Designing a minibinder for LSm3

The target is the U6 snRNA-associated Sm-like protein LSm3 from Sordariomycetes.

Target sequence: MADAGEEPHHVSEPLDLVRLLLNEVVFVKLRGDRELKGKLHAYDSHCNLVLGEVEETIYTVDEDDDDDELKTISRKSEMLFVRGDSVVLISPGVPF

Starting binder: SEEEKKGFRILFYDPYDEGEILREISIFKKGNKLFLRVEDEYGKEVEKELENEKKIIDELKGMGVLKKAEEMILKAAEKVLQ

All structures and binding effects described here are computed predictions rather than measurements.

1. What does M72->Q do to the starting binder, our first template? M72, in the binder's second helix, rests against target A42, Y43, D44, N48, L49, V50 and F81. Predicted affinity falls, and the template stays. The variant cannot be placed reliably, but a polar amide probably suits this largely nonpolar patch less well than methionine.

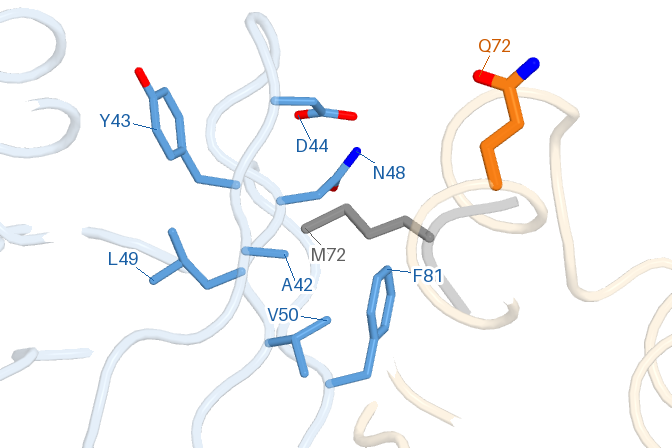
M72->Q near target A42, Y43, V50 and F81, with the old side chain gray, the new one orange and target residues blue. Here and below, any dashes link polar atoms that lie close in one sampled model; only those that persist from model to model count as bonds in the text.

2. How does L11->E fare in the binder's first strand? L11 shares a backbone hydrogen bond with target F81. The mutation is predicted to be deleterious and is dropped. No dependable pose emerges. Glutamate can make the same backbone bond, so the cost may lie in putting a charge near target L30 and L80.

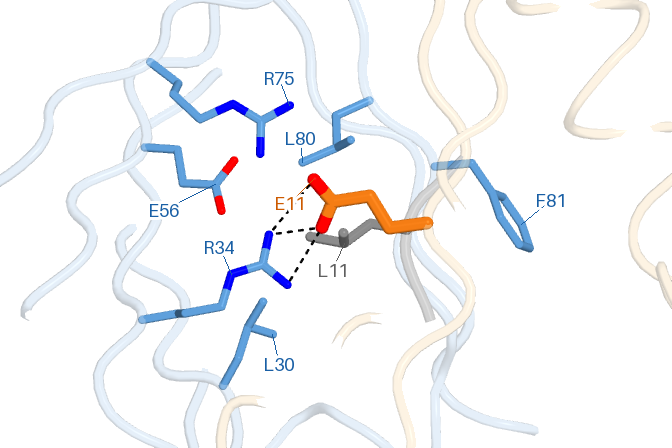
L11->E with target L30, R34, L80 and F81.

3. What about M72->L, which puts another hydrophobic residue where methionine meets the target patch around Y43, V50 and F81? It is predicted to destabilize the complex, so M72 stays. The binding geometry is uncertain, but hydrophobicity alone seems insufficient: branched leucine may lack methionine's reach and flexibility.

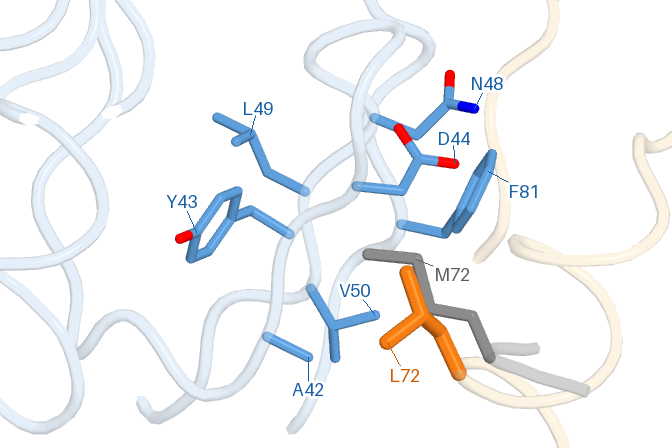
M72->L with target A42, Y43, V50 and F81.

4. What follows from I73->T, where the binder's helical isoleucine leans on target F81? Predicted affinity drops, and the template is unchanged. No trustworthy pose is available, though the smaller, more polar threonine would be expected to cover the aromatic ring less well.

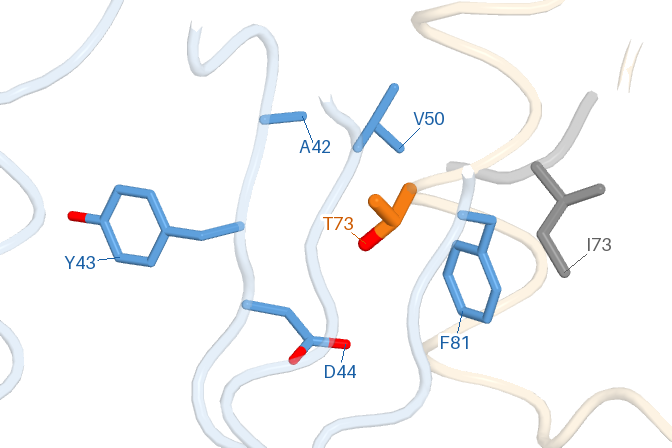
I73->T laid onto the earlier design's pose, near target V50 and F81.

5. What is the joint effect of K6->F + R9->V + E24->R + V65->Y? Binder loop residues K6 and V65 only graze target E78 and R83, respectively. On the binder's strands, E24 forms a salt bridge with target R75, while R9 forms one with E56 and contacts S77 through F81 at several points. The set is predicted to be harmful and is discarded. Its pose is unresolved. Removing both salt bridges and placing arginine near R75 could hurt, but no mutation can be singled out.

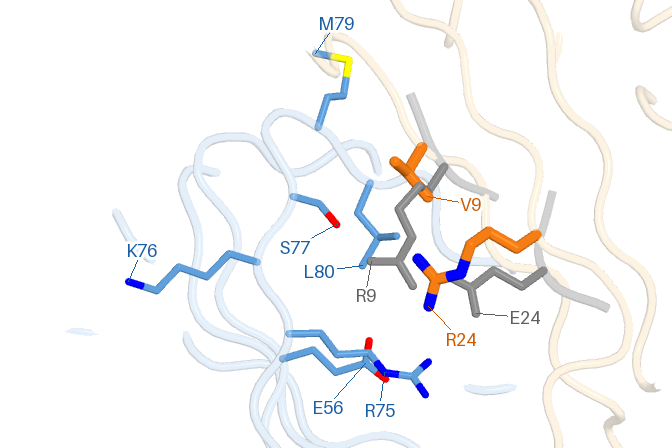
R9->V and E24->R with target E56, R75, S77 and L80.

6. How does the interface respond to A76->R, where a helical alanine of the binder sits against target V50? Predicted affinity falls sharply, and alanine stays. The variant has no reliable placement. A long, charged side chain probably cannot fit where a methyl group meets the target's strand.

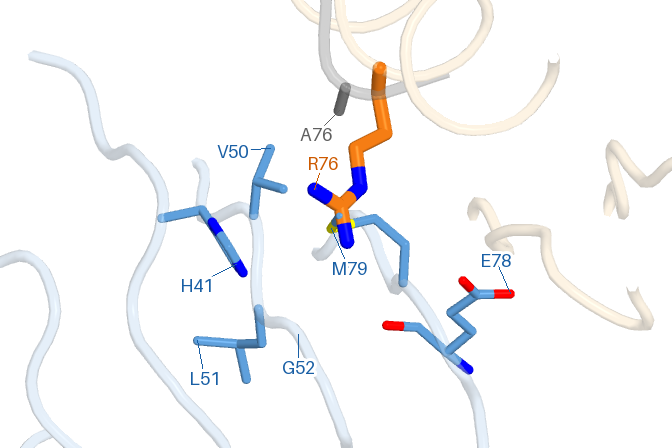
A76->R laid onto the earlier design's pose, near target H41, V50 and M79.

7. What happens with M72->T at the binder's contact with target A42, Y43, V50 and F81? It is predicted to be strongly deleterious and is rejected. The pose is again uncertain. Threonine is short, polar and poorly suited to helices, and all three replacements suggest that this patch prefers a long, flexible, nonpolar chain.

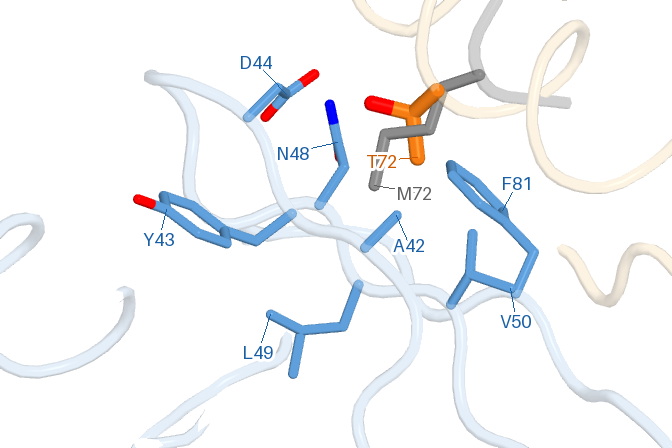
M72->T with target A42, Y43, V50 and F81.

8. What does one extra carbon do in V80->I? V80, late in the binder's second helix, touches target E78 and M79. The change is predicted to destabilize the complex, so valine remains. Without a dependable pose, crowding is only a possible explanation.

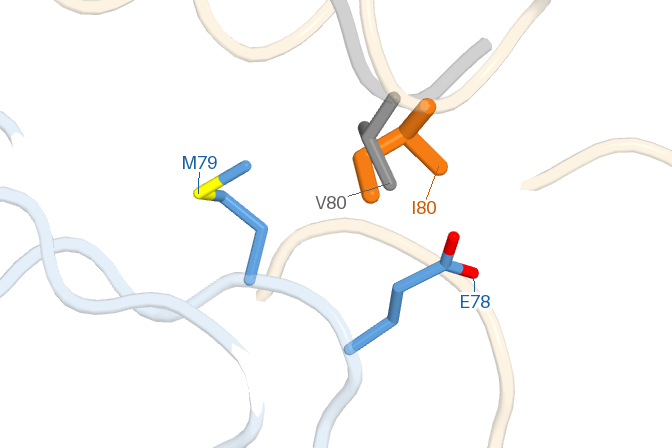
V80->I with target E78 and M79.

9. How does K67->N play out in a binder loop where lysine has no consistent target contact? Predicted affinity rises markedly, and this variant becomes the template. N67 hydrogen-bonds to target N48 through both its side chain and its backbone, and nestles against N48 and R83. Binder F8 also gains contact with target L80. The short amide likely anchors the loop while removing a positive charge near R83.

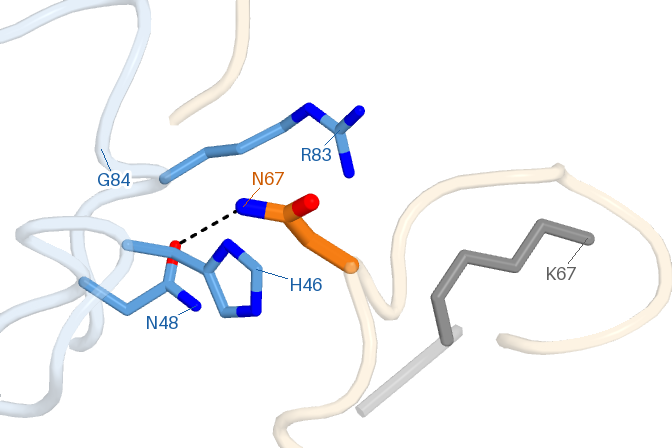
K67->N with target H46, N48 and R83.

10. What comes of removing a hydroxyl with Y13->F? In the binder's first strand, Y13 hydrogen-bonds to the backbone of target R31 and G32 and lies against R31 and S86. The mutation is predicted to be neutral and is not adopted. F13 loses the hydrogen bonds but keeps the packing, while the backbone of binder G19 gains a bond to R31. The hydroxyl appears dispensable.

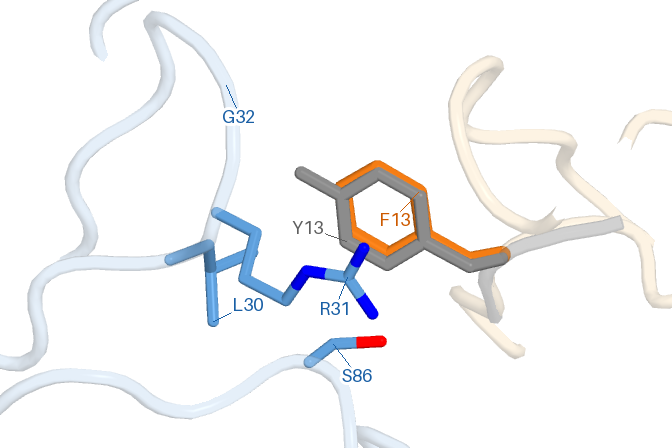
Y13->F with target R31, G32 and S86.

11. What is the effect of G7->R, at a binder loop glycine that just brushes target E78 and M79? Predicted affinity is essentially unchanged, and the template stands. R7 lies near the like charge of target R75, and binder G19 gains a backbone hydrogen bond to target R31. These effects may be small or may cancel.

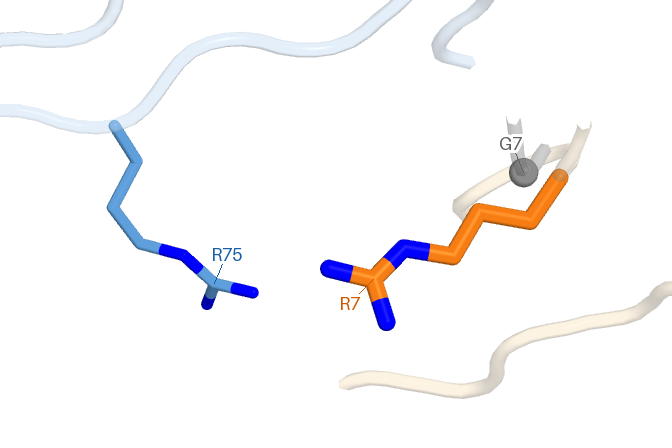
G7->R with target R75.

12. And F12->Y, where a ring on the binder's first strand rests on target R83? This is predicted to be harmless but brings no gain, so F12 stays. Tyrosine makes the same contact, suggesting that R83 accepts either ring.

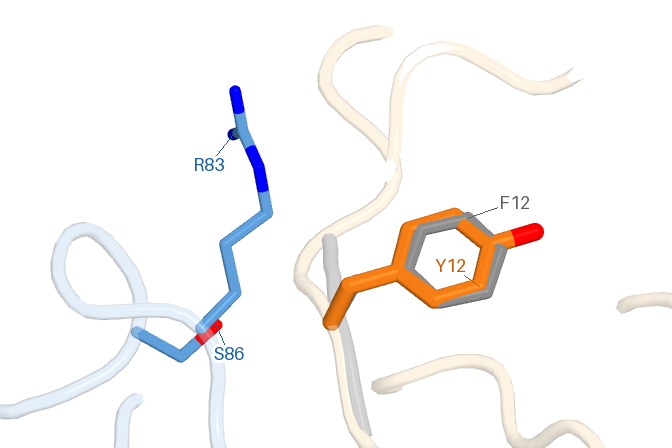
F12->Y with target R83 and S86.

13. How does R9->H + Y13->F + D14->N + K68->G compare with the template? Binder R9 forms a salt bridge with target E56, hydrogen-bonds to S77 and touches L80, but lies near positive R34 and R75. Y13 bonds to the backbone of target R31 and G32. In the binder's loops, D14 has no lasting contact and K68 skims target H46. The combination is predicted to be beneficial and becomes the template. H9 gives up the salt bridge, rests on S77 and keeps the backbone bonds to target M79 and F81. F13 retains its packing, N14 and G68 make no lasting contacts, and binder E4 now meets target K76, S77 and E78. Reduced repulsion may contribute, though this round cannot apportion the credit.

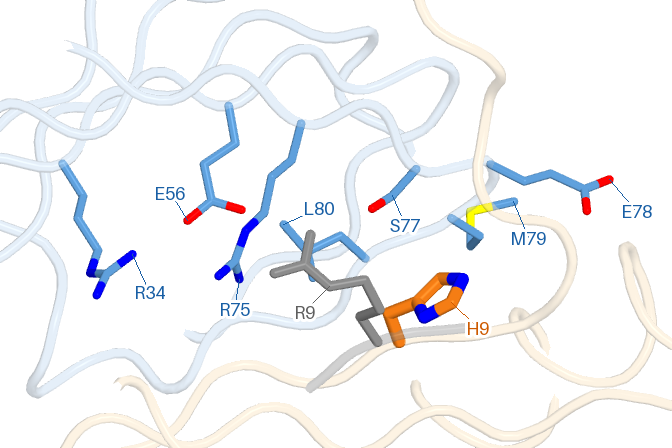
R9->H with target R34, E56, R75 and S77.

14. What can A77->M do from a position in the binder's second helix that has no regular target contact? It is predicted to stabilize the complex and joins the template. M77 makes no regular contact either, but binder M72 gains packing against target F81 relative to the previous template. The effect may be indirect, perhaps through how the helix sits.

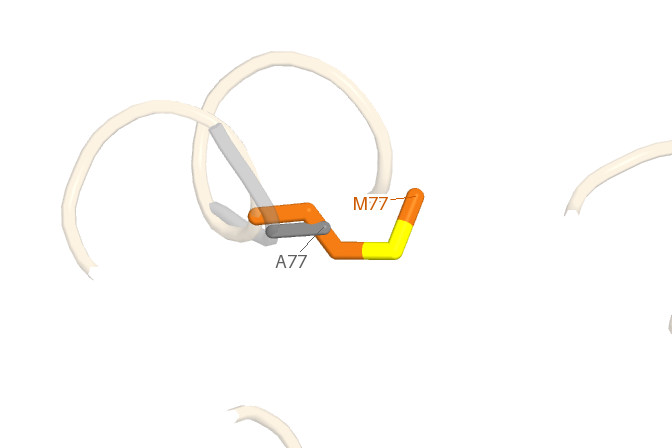
A77->M, with no target residue close enough to be drawn.

15. What does the reversal H9->R do? Binder H9 touches target S77 and pairs through its backbone with M79 and F81. Predicted affinity falls, so histidine is retained. R9 recovers the salt bridge to target E56 and the hydrogen bond to S77, but again approaches R34 and R75, and binder E4 loses its contacts. This single change supports a role for histidine in round 13: arginine's repulsion may outweigh its salt bridge.

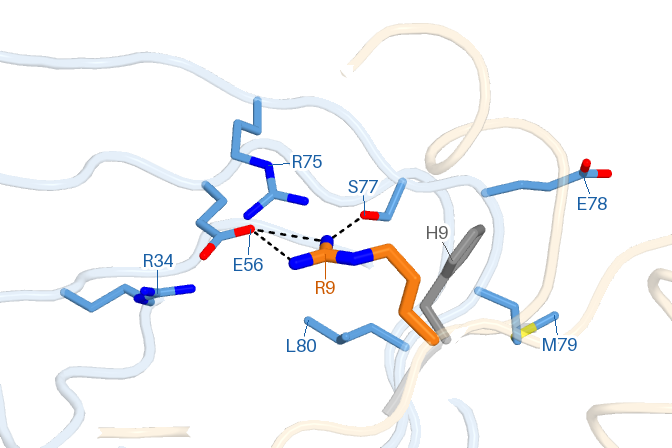
H9->R with target R34, E56, R75 and S77.

16. What is the result of I10->V + F13->L + G19->D + N67->D? On the binder's first strand, I10 touches target F81, and F13 touches L30 and S86. In its loops, G19 grazes target R31 and G32, while N67 bonds to N48. The set is predicted to be neutral and is not carried forward. V10 still meets F81, L13 meets target R31, D85 and S86, and D19 has no consistent partner. D67 hydrogen-bonds to target H46 and N48 and forms a salt bridge with R83, while binder E4 loses its contacts. Gains and losses may balance.

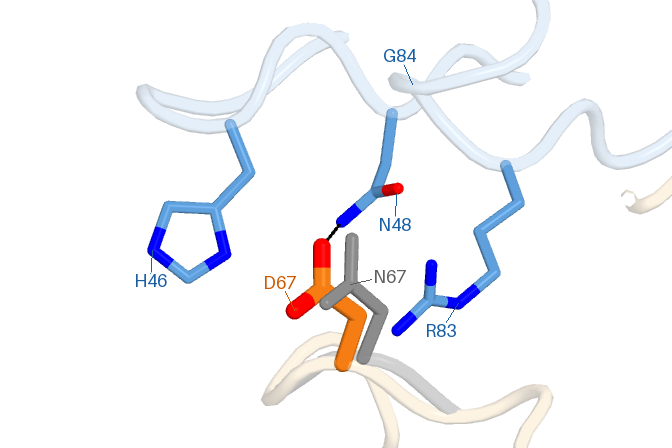
N67->D with target H46, N48 and R83.

17. How does the charge reversal K5->D fare? K5, in the binder's opening loop, makes backbone hydrogen bonds with target K76 and E78, touches S77 and lies near positive R75. The mutation is predicted to be harmful, and lysine stays. D5 still touches K76 and bonds to E78, but the backbone bond to K76 disappears along with the contacts of binder E4. Loosening this segment probably costs more than relieving the repulsion gains.

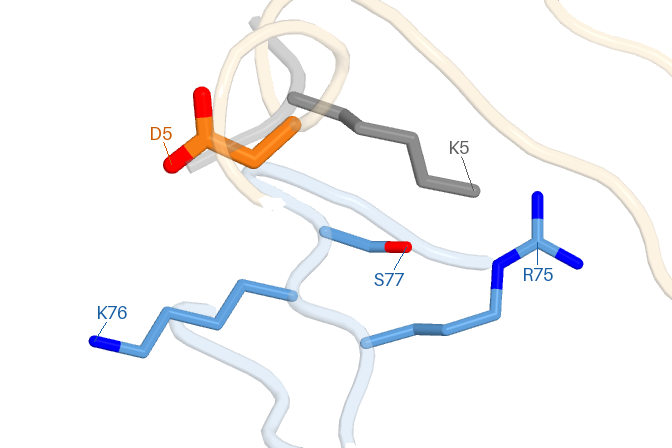
K5->D with target R75, K76 and S77.

18. What happens with K5->W + H9->L + I10->F + I21->Q? Binder K5 pairs with the backbone of target K76 and E78, H9 touches S77, I10 touches F81, and loop residue I21 lies against R34. Predicted affinity falls steeply, and the template is kept. L9 retains its backbone bonds and meets target L80, and F10 still meets F81, but W5 and Q21 hold no contacts. Binder E4 and G7 also let go of target E78. Detachment of the opening loop is a plausible cause, although the mutations cannot be separated.

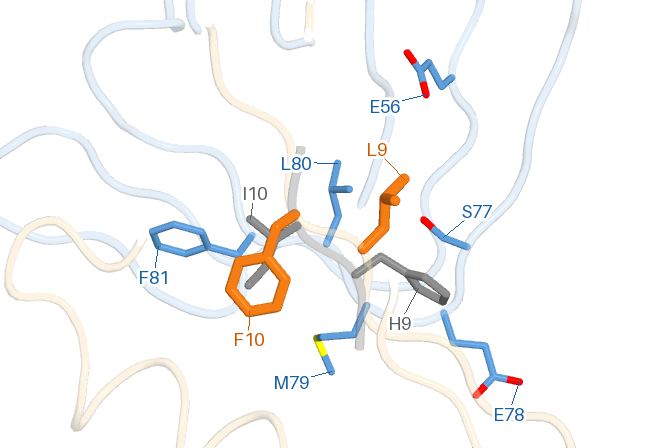
H9->L and I10->F with target S77, M79, L80 and F81.

19. How does G7->P + H9->R + G19->E + N67->K turn out? Binder G7 now makes backbone hydrogen bonds to target E78 and M79, H9 rests on S77, G19 skims R31 and G32, and N67 bonds to N48. The set is predicted to be strongly deleterious and is discarded. P7, lacking a backbone NH, loses its bonds, and E19 finds no steady partner. R9 regains E56 but sits near R34 and R75, while K67 loses N48. The two reversions likely contribute, given rounds 9 and 15, and proline may add to the cost.

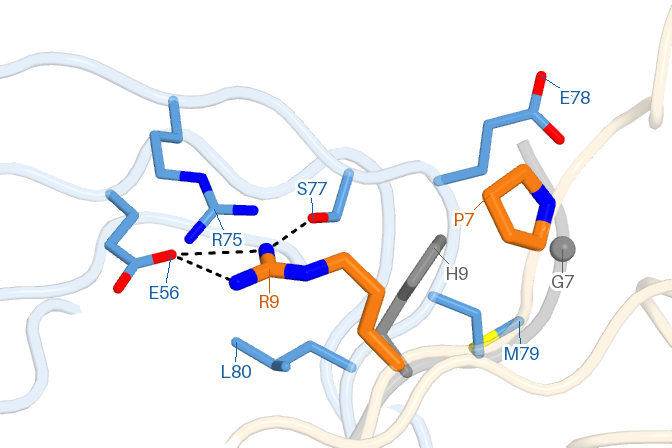
H9->R and G7->P with target E56, R75, E78 and M79.

The best design is the template from round 14, carrying R9->H + Y13->F + D14->N + K67->N + K68->G + A77->M. Its predicted affinity is far higher than the starting binder's, and its interface is modelled with confidence.

Final binder: SEEEKKGFHILFFNPYDEGEILREISIFKKGNKLFLRVEDEYGKEVEKELENEKKIIDELKGMGVLNGAEEMILKAMEKVLQ

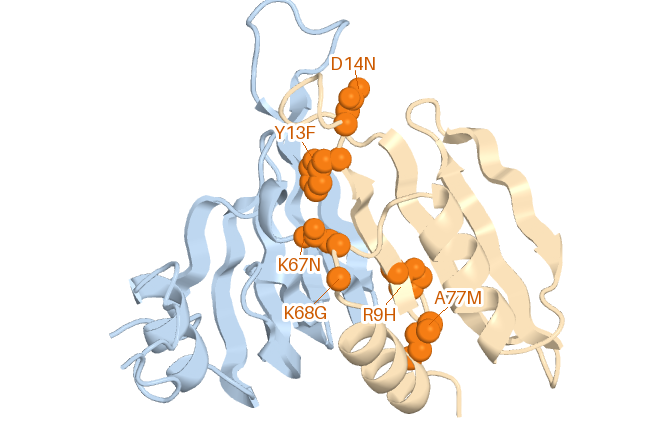
The final complex, with the target pale blue, the binder pale orange and side chains that differ from the start as orange spheres.

The predictions favor a binder that pairs its backbone with the target strand from K76 to F81, using K5, G7, H9 and L11. Along this stretch they prefer lysine to aspartate at binder position 5, histidine to arginine at 9, and leucine to glutamate at 11. Binder F8 and I10 cover target F81, and E24 supplies a negative partner for target R75. Position 12 accepts phenylalanine or tyrosine against target R83, as does position 13 against S86.

On the binder's second helix, the predictions favor methionine at 72 for the target patch around Y43, V50 and F81, with isoleucine at 73, small alanine at 76 and valine at 80. Methionine at 77 appears to help indirectly. Loop position 67 is best served by a short hydrogen-bonding side chain facing target N48 and R83: asparagine, or possibly aspartate. The predictions argue against polar or branched replacements for M72, added bulk at 76 or 80, positive charge at 9 or 67, and changes that loosen the backbone pairing of the opening loop.